The target is a bacterial RidA family protein.

Target sequence: MGAQTQAVMRNIEVALKAVSAGWGDVVRRTIYTLHPTEFEVITAAIESVWGSQEHPAQTIIGVTGLAVSGLLIEIDVTAAVTRLVM

Starting nanobody, numbered sequentially along the chain: QVQLVESGGGSVQAGGSLRLSCAASGVTFGKYLMGWFRQAPGKQREFVAAISWRTGKIYYADSVKGRFTITRDNAKNTMYLQMDSLKPEDTAVYYCNALEYEGQQIVKSYWGQGTQVTVSS

Backbone model:
Amino acid sequence: MGAQTQAVMRNIEVALKAVSAGWGDVVRRTIYTLHPTEFEVITAAIESVWGSQEHPAQTIIGVTGLAVSGLLIEIDVTAAVTRLVM
Amino acid sequence: QVQLVESGGGSVQAGGSLRLSCAASGVTFGKYLMGWFRQAPGKQREFVAAISWRTGKIYYADSVKGRFTITRDNAKNTMYLQMDSLKPEDTAVYYCNALEYEGQQIVKSYWGQGTQVTVSS
């Protein structure tokens, strides 16, 4: 659980950087997992990557399966980005 | 207000031991996950160990399991990390973390300033 959560968060970080966004621009985090009661493990792995003292509103949802065999967790974020006016 | 002060860092030879302490003020009984994280130069920060202030449940990263032991002293509001059988790859700045949560919401996270651990081969 922890390793997959950290890997997903690292991928989200790459995606945020590609649009000049940071962790502070994230306004919502949604977590889909086979094991929602592993909240503390998931949270610790998020903290290892998360670069802000503030966290967005989040929801953790237990699911019966994910699209790829062996996946335990999938995480989506929504960011609100202020663009420099050209 | 939550304040975290780390101590106990230093230099040791491989196979040696160190004990880190994190004095926590403002942490109330119940709604905190207390933890240790580390960051080596040029690497990403990684989770080391955590203990729930509510339940006492303990979590370890695979890389330290069996070598590191996290404990707490409720009377002193202090968390400890006993590090045994230290390896050069354990060299990092170690951070104390307090994560305040309500249900499944993270209310706020708090970080100490860090303490250097150096393990010589």

Every structure and binding effect here is a model prediction, and none is an experimental finding.

## Mutant 1

Binder Y101 rests on target F39 and hydrogen-bonds to E40, while binder I106 touches target T43 and H55. Is the pair Y101→W and I106→V predicted to be affinity-enhancing, affinity-reducing or affinity-neutral?

Affinity-neutral, so the parent sequence stays. The tryptophan trades the E40 bond for contact with T43, and the shorter valine keeps only H55. Gains and losses may cancel.

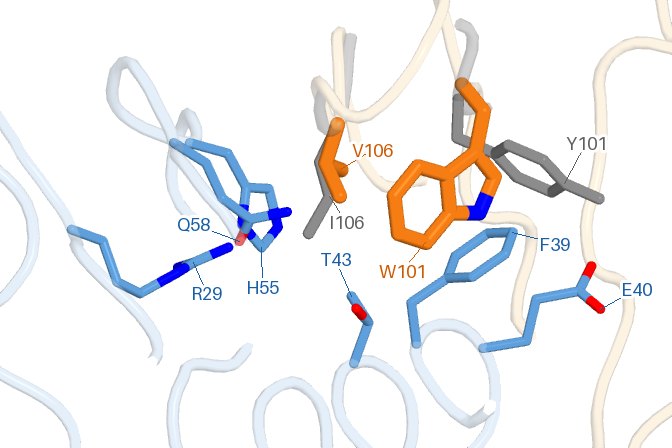
I106→V and Y101→W near target F39, T43 and H55, with old side chains gray, new ones orange and target residues blue. Only one of the repeated predictions is pictured each time, with dashes for its possible hydrogen bonds; the discussion ignores those that don't recur across predictions.

## Mutant 2

Binder L33 lies against target E40, and binder G103 grazes target F39. How would you classify the predicted effect of L33→F with G103→P?

Affinity-reducing. No reliable bound structure emerges. Proline may restrict a bend in the CDR3 loop that glycine allows, though the bulkier phenylalanine could also be responsible.

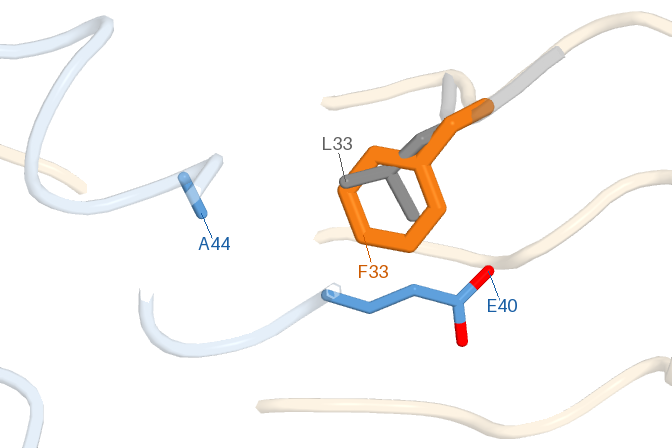
L33→F laid onto the parent's pose, near target E40 and A44.

## Mutant 3

Binder Y59 hydrogen-bonds to target E40 and touches V41, binder G103 skims target F39, and binder Q105 bonds to the target's Q58 backbone. With Y59→D, G103→S and Q105→T, would the modelled complex be more or less stable?

Less stable, with no dependable pose. Aspartate would put negative charge near E40, one plausible cause among three replacements.

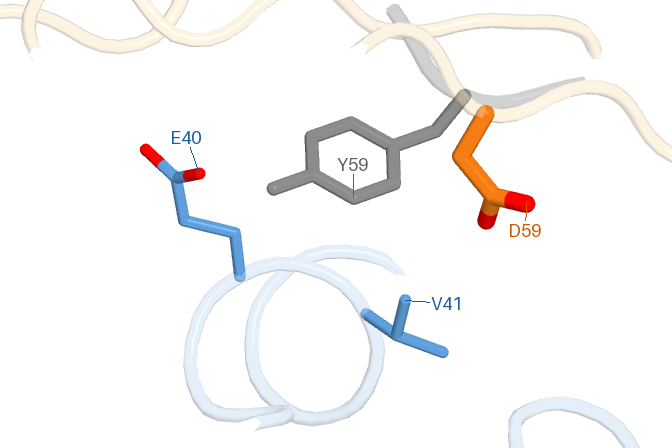
Y59→D laid onto the parent's pose, near target E40 and V41.

## Mutant 4

Binder Y59 bonds to target E40, binder N97 just reaches target E47, and binder L99 contacts target T43 and E47. Do Y59→F, N97→D and L99→Y raise predicted binding?

They don't; they lower it. F59 keeps its packing but lacks the hydroxyl that bonded to E40. D97 makes no lasting contact, Y99 loses T43, and binder S109 stops bonding to E47. Lost hydrogen bonds to both glutamates may explain the decline.

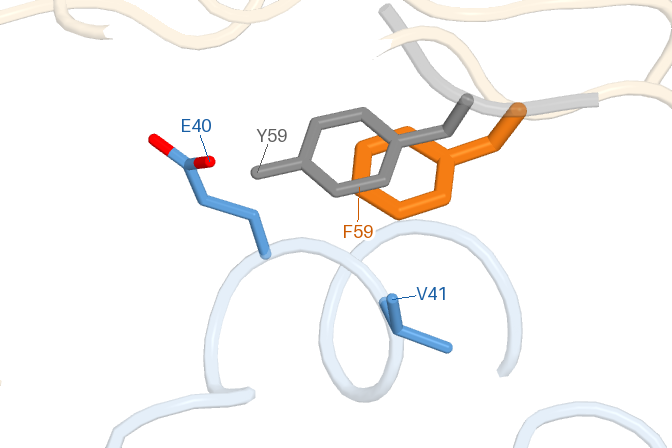
Y59→F beside target E40 and V41.

## Mutant 5

Binder L99 sits against target T43 and E47, and binder Y101 against target F39 and E40. Is it correct that L99→F with Y101→P outperforms the parent sequence in predicted binding?

Incorrect; it underperforms, and its placement is uncertain. A ring at 99 may fit poorly against the target helix, while proline at 101 removes an aromatic contact and constrains the loop.

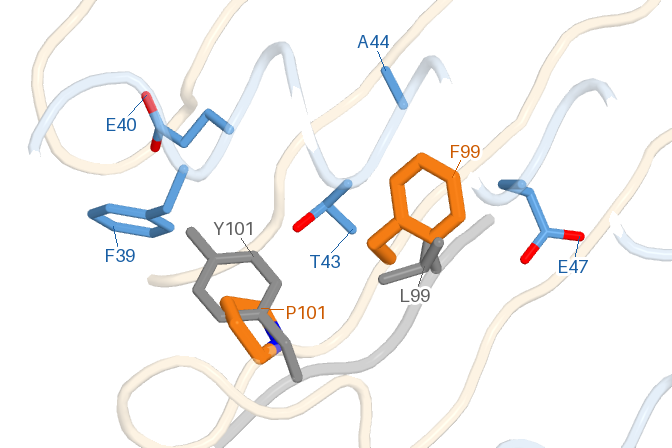
L99→F and Y101→P with target F39, E40, T43 and E47.

## Mutant 6

Binder R54 has no consistent target contact, and binder I106 touches target T43 and H55. Is the mutant with R54→D and I106→L predicted to be the better binder?

Yes, predicted better, and it becomes the parent sequence. L106 keeps both partners, while binder Y101 moves its hydrogen bond from target E40 to T43. D54 lies near the like-charged E40, which should be unfavorable, so leucine's shape is the more appealing explanation, but neither replacement is tested alone.

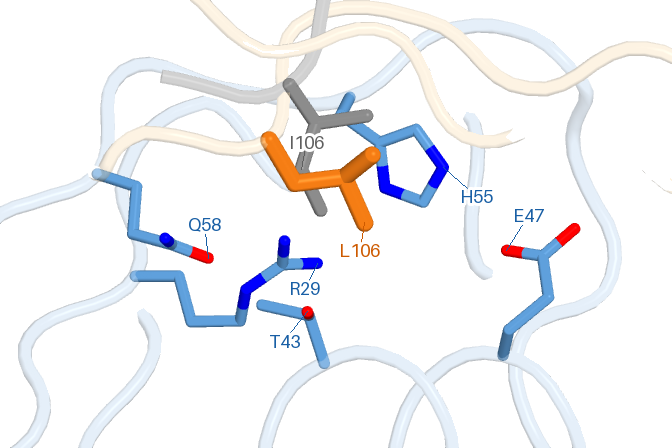
I106→L near target T43, H55 and Q58.

## Mutant 7

Binder Y59 covers target E40 and V41, and binder N97 now hydrogen-bonds to target E47. Are Y59→S and N97→Q together expected to enhance affinity, reduce it or leave it unchanged?

They are expected to reduce it sharply, and no convincing pose remains. Serine probably cannot span the distance tyrosine covers, and the longer glutamine may misplace its amide.

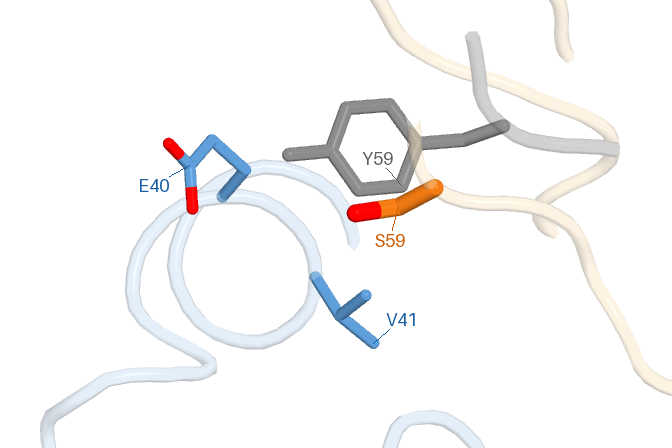
Y59→S with target E40 and V41.

## Mutant 8

Binder L33, L99 and G103 touch target E40, E47 and, faintly, F39, respectively. In which class of predicted effect do L33→S, L99→F and G103→F belong?

Strongly affinity-reducing. The model cannot place this binder with confidence. Serine gives up packing surface, and two added rings may crowd CDR3.

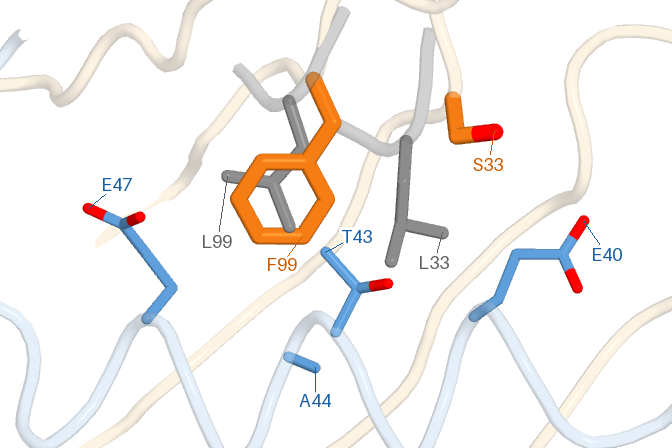
L99→F and L33→S with target E40, T43 and E47.

## Mutant 9

Binder L99 leans on target E47, and binder S109 hydrogen-bonds to target E47, H55 and the Q53 backbone. If L99→S and S109→D went in, would the predicted complex be more or less stable?

Far less stable, with no trustworthy pose. Aspartate replaces a hydrogen-bond donor with a charge likely to repel E47, and serine at 99 offers little to pack with.

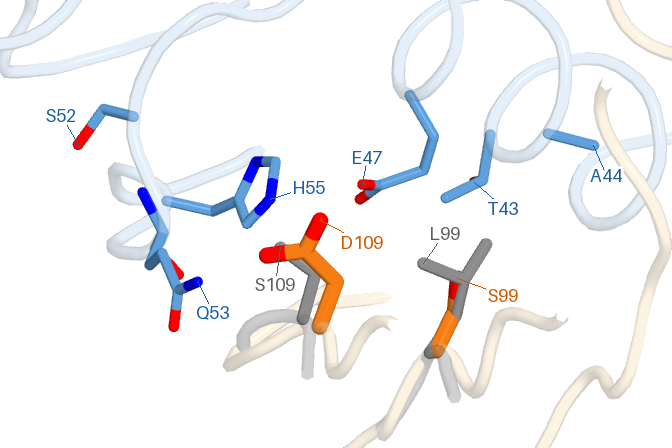
S109→D and L99→S with target E47, Q53 and H55.

## Mutant 10

Binder Y59 bonds to target E40 and contacts V41, while binder Q104 rests on target F39. Do Y59→R and Q104→K raise computed binding?

They don't; they lower it. R59 forms a salt bridge with E40 and still touches V41, and K104 stays on F39. These contacts do not explain the drop, but they show that adding a salt bridge guarantees nothing.

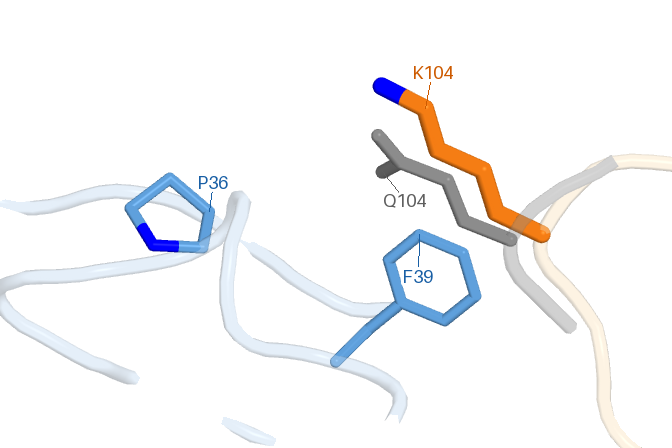
Q104→K near target P36 and F39.

## Mutant 11

Binder G103 brushes target F39, binder K108 forms a salt bridge with target E54, and binder S109 bonds to target E47, H55 and Q53. Is it correct that G103→T, K108→A and S109→E outperform the parent sequence in the model?

Incorrect; they underperform badly, leaving the pose unresolved. Removing a positive charge and adding a negative one probably suits this acidic patch poorly, and losing the glycine may contribute.

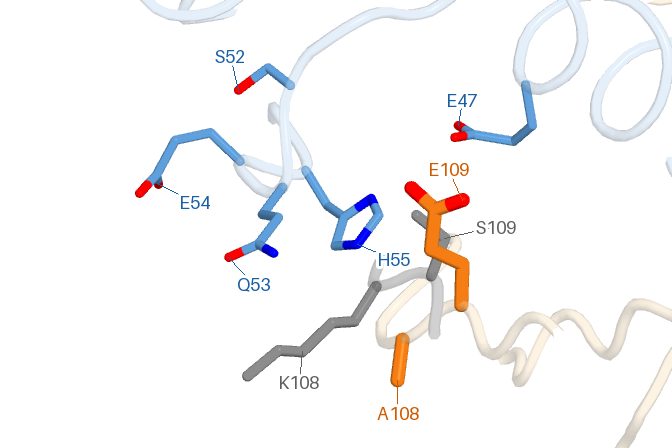
S109→E and K108→A with target E47, E54 and H55.

## Mutant 12

Binder N97 and L99 both meet target E47, and binder Y101 touches target F39 and bonds to T43. Is the mutant carrying N97→H, L99→I and Y101→L predicted to bind better?

No, predicted comparable, so the parent sequence stays. The pose shifts: H97 keeps the E47 bond, I99 contacts T43 and A44, and L101 contacts F39, E40 and T43. Aliphatic side chains seem workable at 99 and 101, at least in this combination.

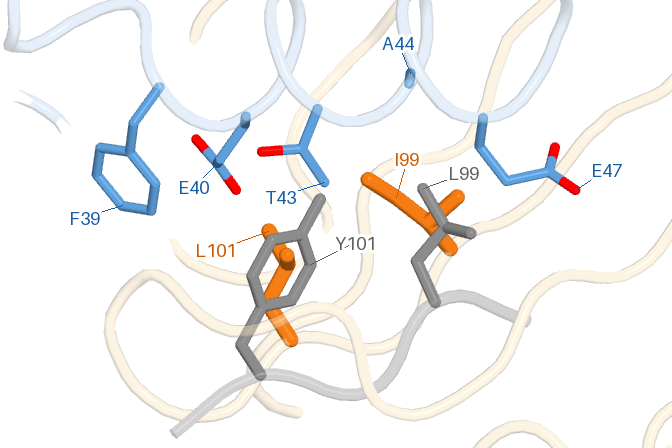
Y101→L and L99→I near target F39, E40, T43 and A44.

## Mutant 13

Binder Y101 contacts target F39 and hydrogen-bonds to T43, and binder L106 touches target T43 and H55. How would you categorise the predicted effect of Y101→F with L106→I?

Affinity-reducing. Both new residues keep their packing partners, but F101 cannot bond to T43. Either that loss or isoleucine's different branching could be responsible.

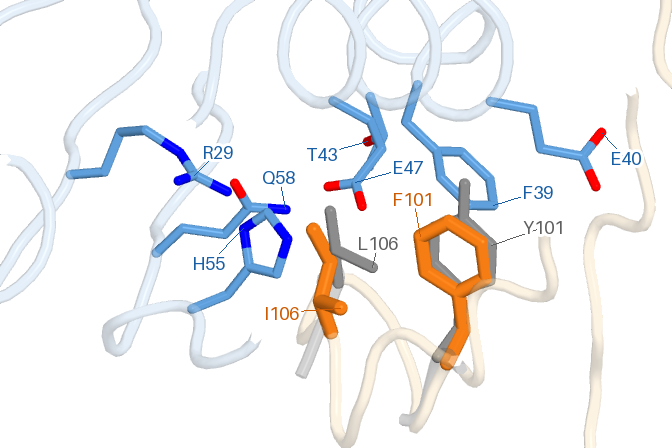
L106→I and Y101→F near target F39, T43 and H55.

## Mutant 14

Binder S52 hydrogen-bonds to target E40, and binder L106 lies on target T43 and H55. Would you classify S52→H with L106→F as enhancing, reducing or neutral for predicted affinity?

Affinity-enhancing, and both replacements enter the parent sequence. H52 keeps the E40 bond and adds packing against F39 and E40. F106 reaches target R29, F39, I46 and Q58 as well as T43 and H55. Both rings plausibly help by covering more of the target.

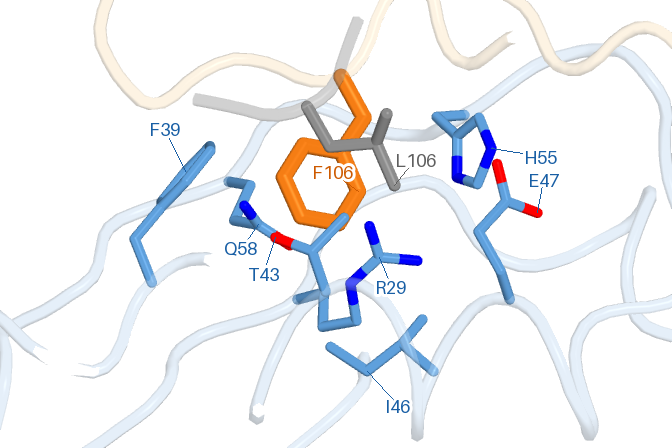
L106→F among target R29, F39, T43, I46, H55 and Q58.

## Mutant 15

Binder M34 and I58 make no regular target contact, whereas binder F106 fills the hollow around target F39, T43 and H55. Would M34→L, I58→T and F106→L make the modelled complex more or less stable?

Much less stable. L106 touches only H55, and binder L33 and L99 lose target T43. Poorer filling of the hollow may contribute, and L34 and T58, still without contacts, could act indirectly.

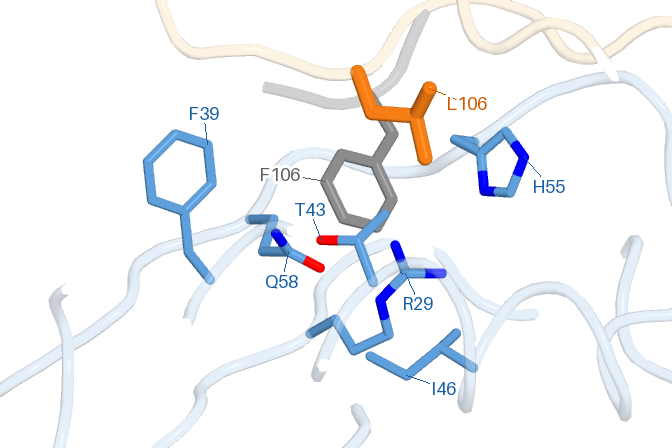
F106→L near target F39, T43 and H55.

## Mutant 16

Binder K57 only grazes target E40, and binder F106 occupies the hollow beside target H55. Do K57→R and F106→L raise predicted binding?

They don't; they lower it. R57 gains a salt bridge with E40, but L106 again keeps only H55, and binder L99 loses target T43 and H55. In this mutant the lost packing seems to outweigh the charge pair.

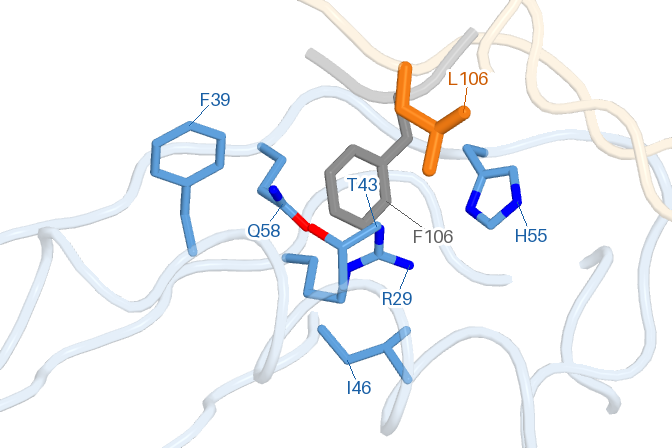
F106→L with target R29, T43, H55 and Q58.

## Mutant 17

Binder F29 has no stable target contact, binder K57 skims target E40, and binder F106 packs widely around target F39, T43 and H55. Is it correct that F29→S, K57→R and F106→L outperform the parent sequence in predicted binding?

Correct; they outperform it, and all three are carried forward. R57 pairs with E40, and L106 now reaches F39 and T43 as well as H55. Only F29→S separates this from mutant 16, so it makes the difference in this background. S29 does not contact the target, which suggests an indirect effect, perhaps on how the loops settle.

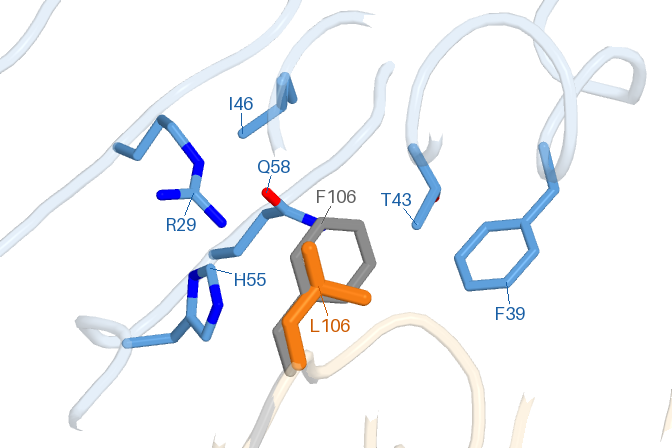
F106→L beside target F39, T43, I46 and H55.

## Mutant 18

Neither binder I58 nor binder E102 holds a contact with the target. Is the mutant with I58→T and E102→R predicted to be the better binder?

No, predicted comparable, and the parent sequence is kept. The new side chains also stay off the target, which probably explains why even a charge reversal matters little.

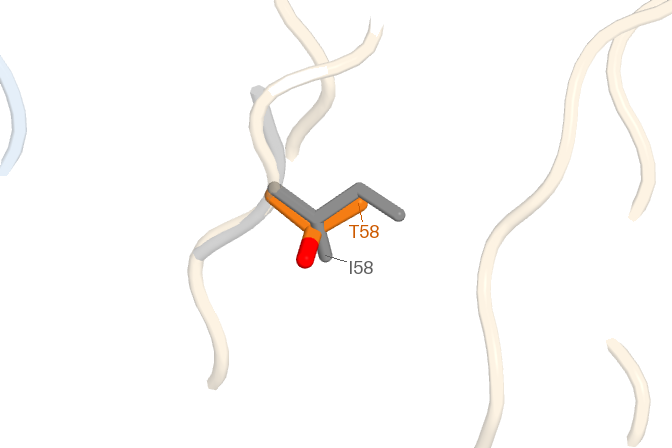
I58→T, with no target residue close enough to draw.

## Mutant 19

Binder Y101 rests on target F39, and binder V107 shares a backbone hydrogen bond with target H55. Is the predicted effect of Y101→F with V107→S affinity-enhancing, affinity-reducing or affinity-neutral?

Strongly affinity-reducing, with no credible pose. Valine favors an extended backbone, so serine may loosen the pairing with H55, although the missing tyrosine hydroxyl could also matter.

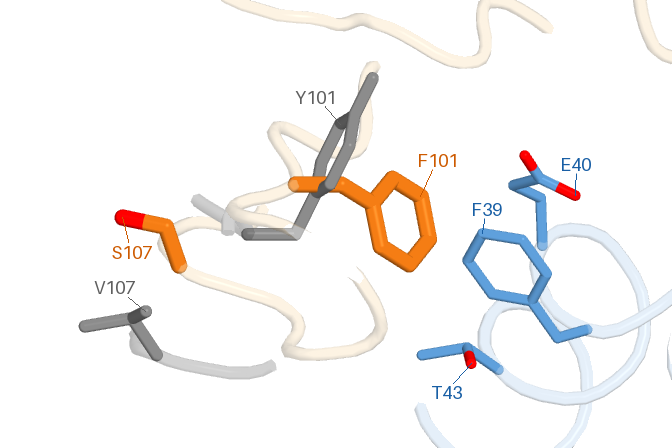
Y101→F and V107→S with target F39, E40 and T43.

## What the predictions favor

The best design is mutant 17, which carries F29→S, S52→H, R54→D, K57→R and I106→L. It has a confidently modelled interface and is predicted to bind far better than the starting nanobody.

Final sequence: QVQLVESGGGSVQAGGSLRLSCAASGVTSGKYLMGWFRQAPGKQREFVAAIHWDTGRIYYADSVKGRFTITRDNAKNTMYLQMDSLKPEDTAVYYCNALEYEGQQLVKSYWGQGTQVTVSS

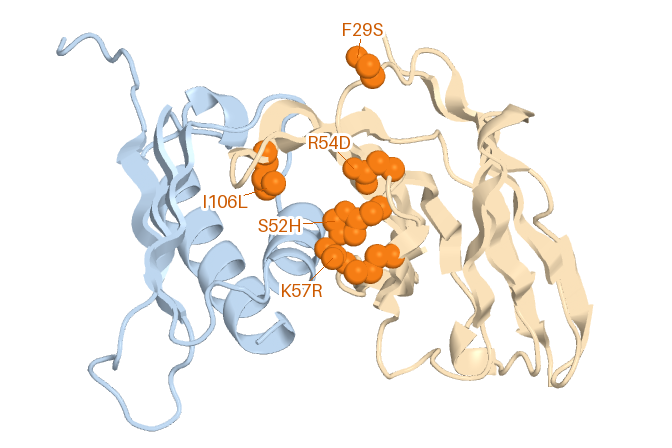
The final complex, with the target pale blue, the binder pale orange and side chains that differ from the start as orange spheres.

The predictions favor hydrogen-bond donors and well-placed positive charges facing the target's glutamates: binder H52 and R57 at E40, N97 and S109 at E47, and K108 at E54. They also favor hydrophobic packing, with binder Y59 on target E40, L99 on E47 and H55, Y101 on F39, and leucine or phenylalanine at 106 against F39, T43 and H55. Leucine there does best alongside binder S29. Binder residues 104 to 109 supply hydrogen bonds to the target backbone, while framework F37, F47 and W111 cover the helix around target A44 and E47.

The changes to avoid, all judged from combined replacements, are acids at binder 97 or 109, aromatic rings or serine at 99, proline or phenylalanine at 101, serine at 107, and the loss of Y59 or G103.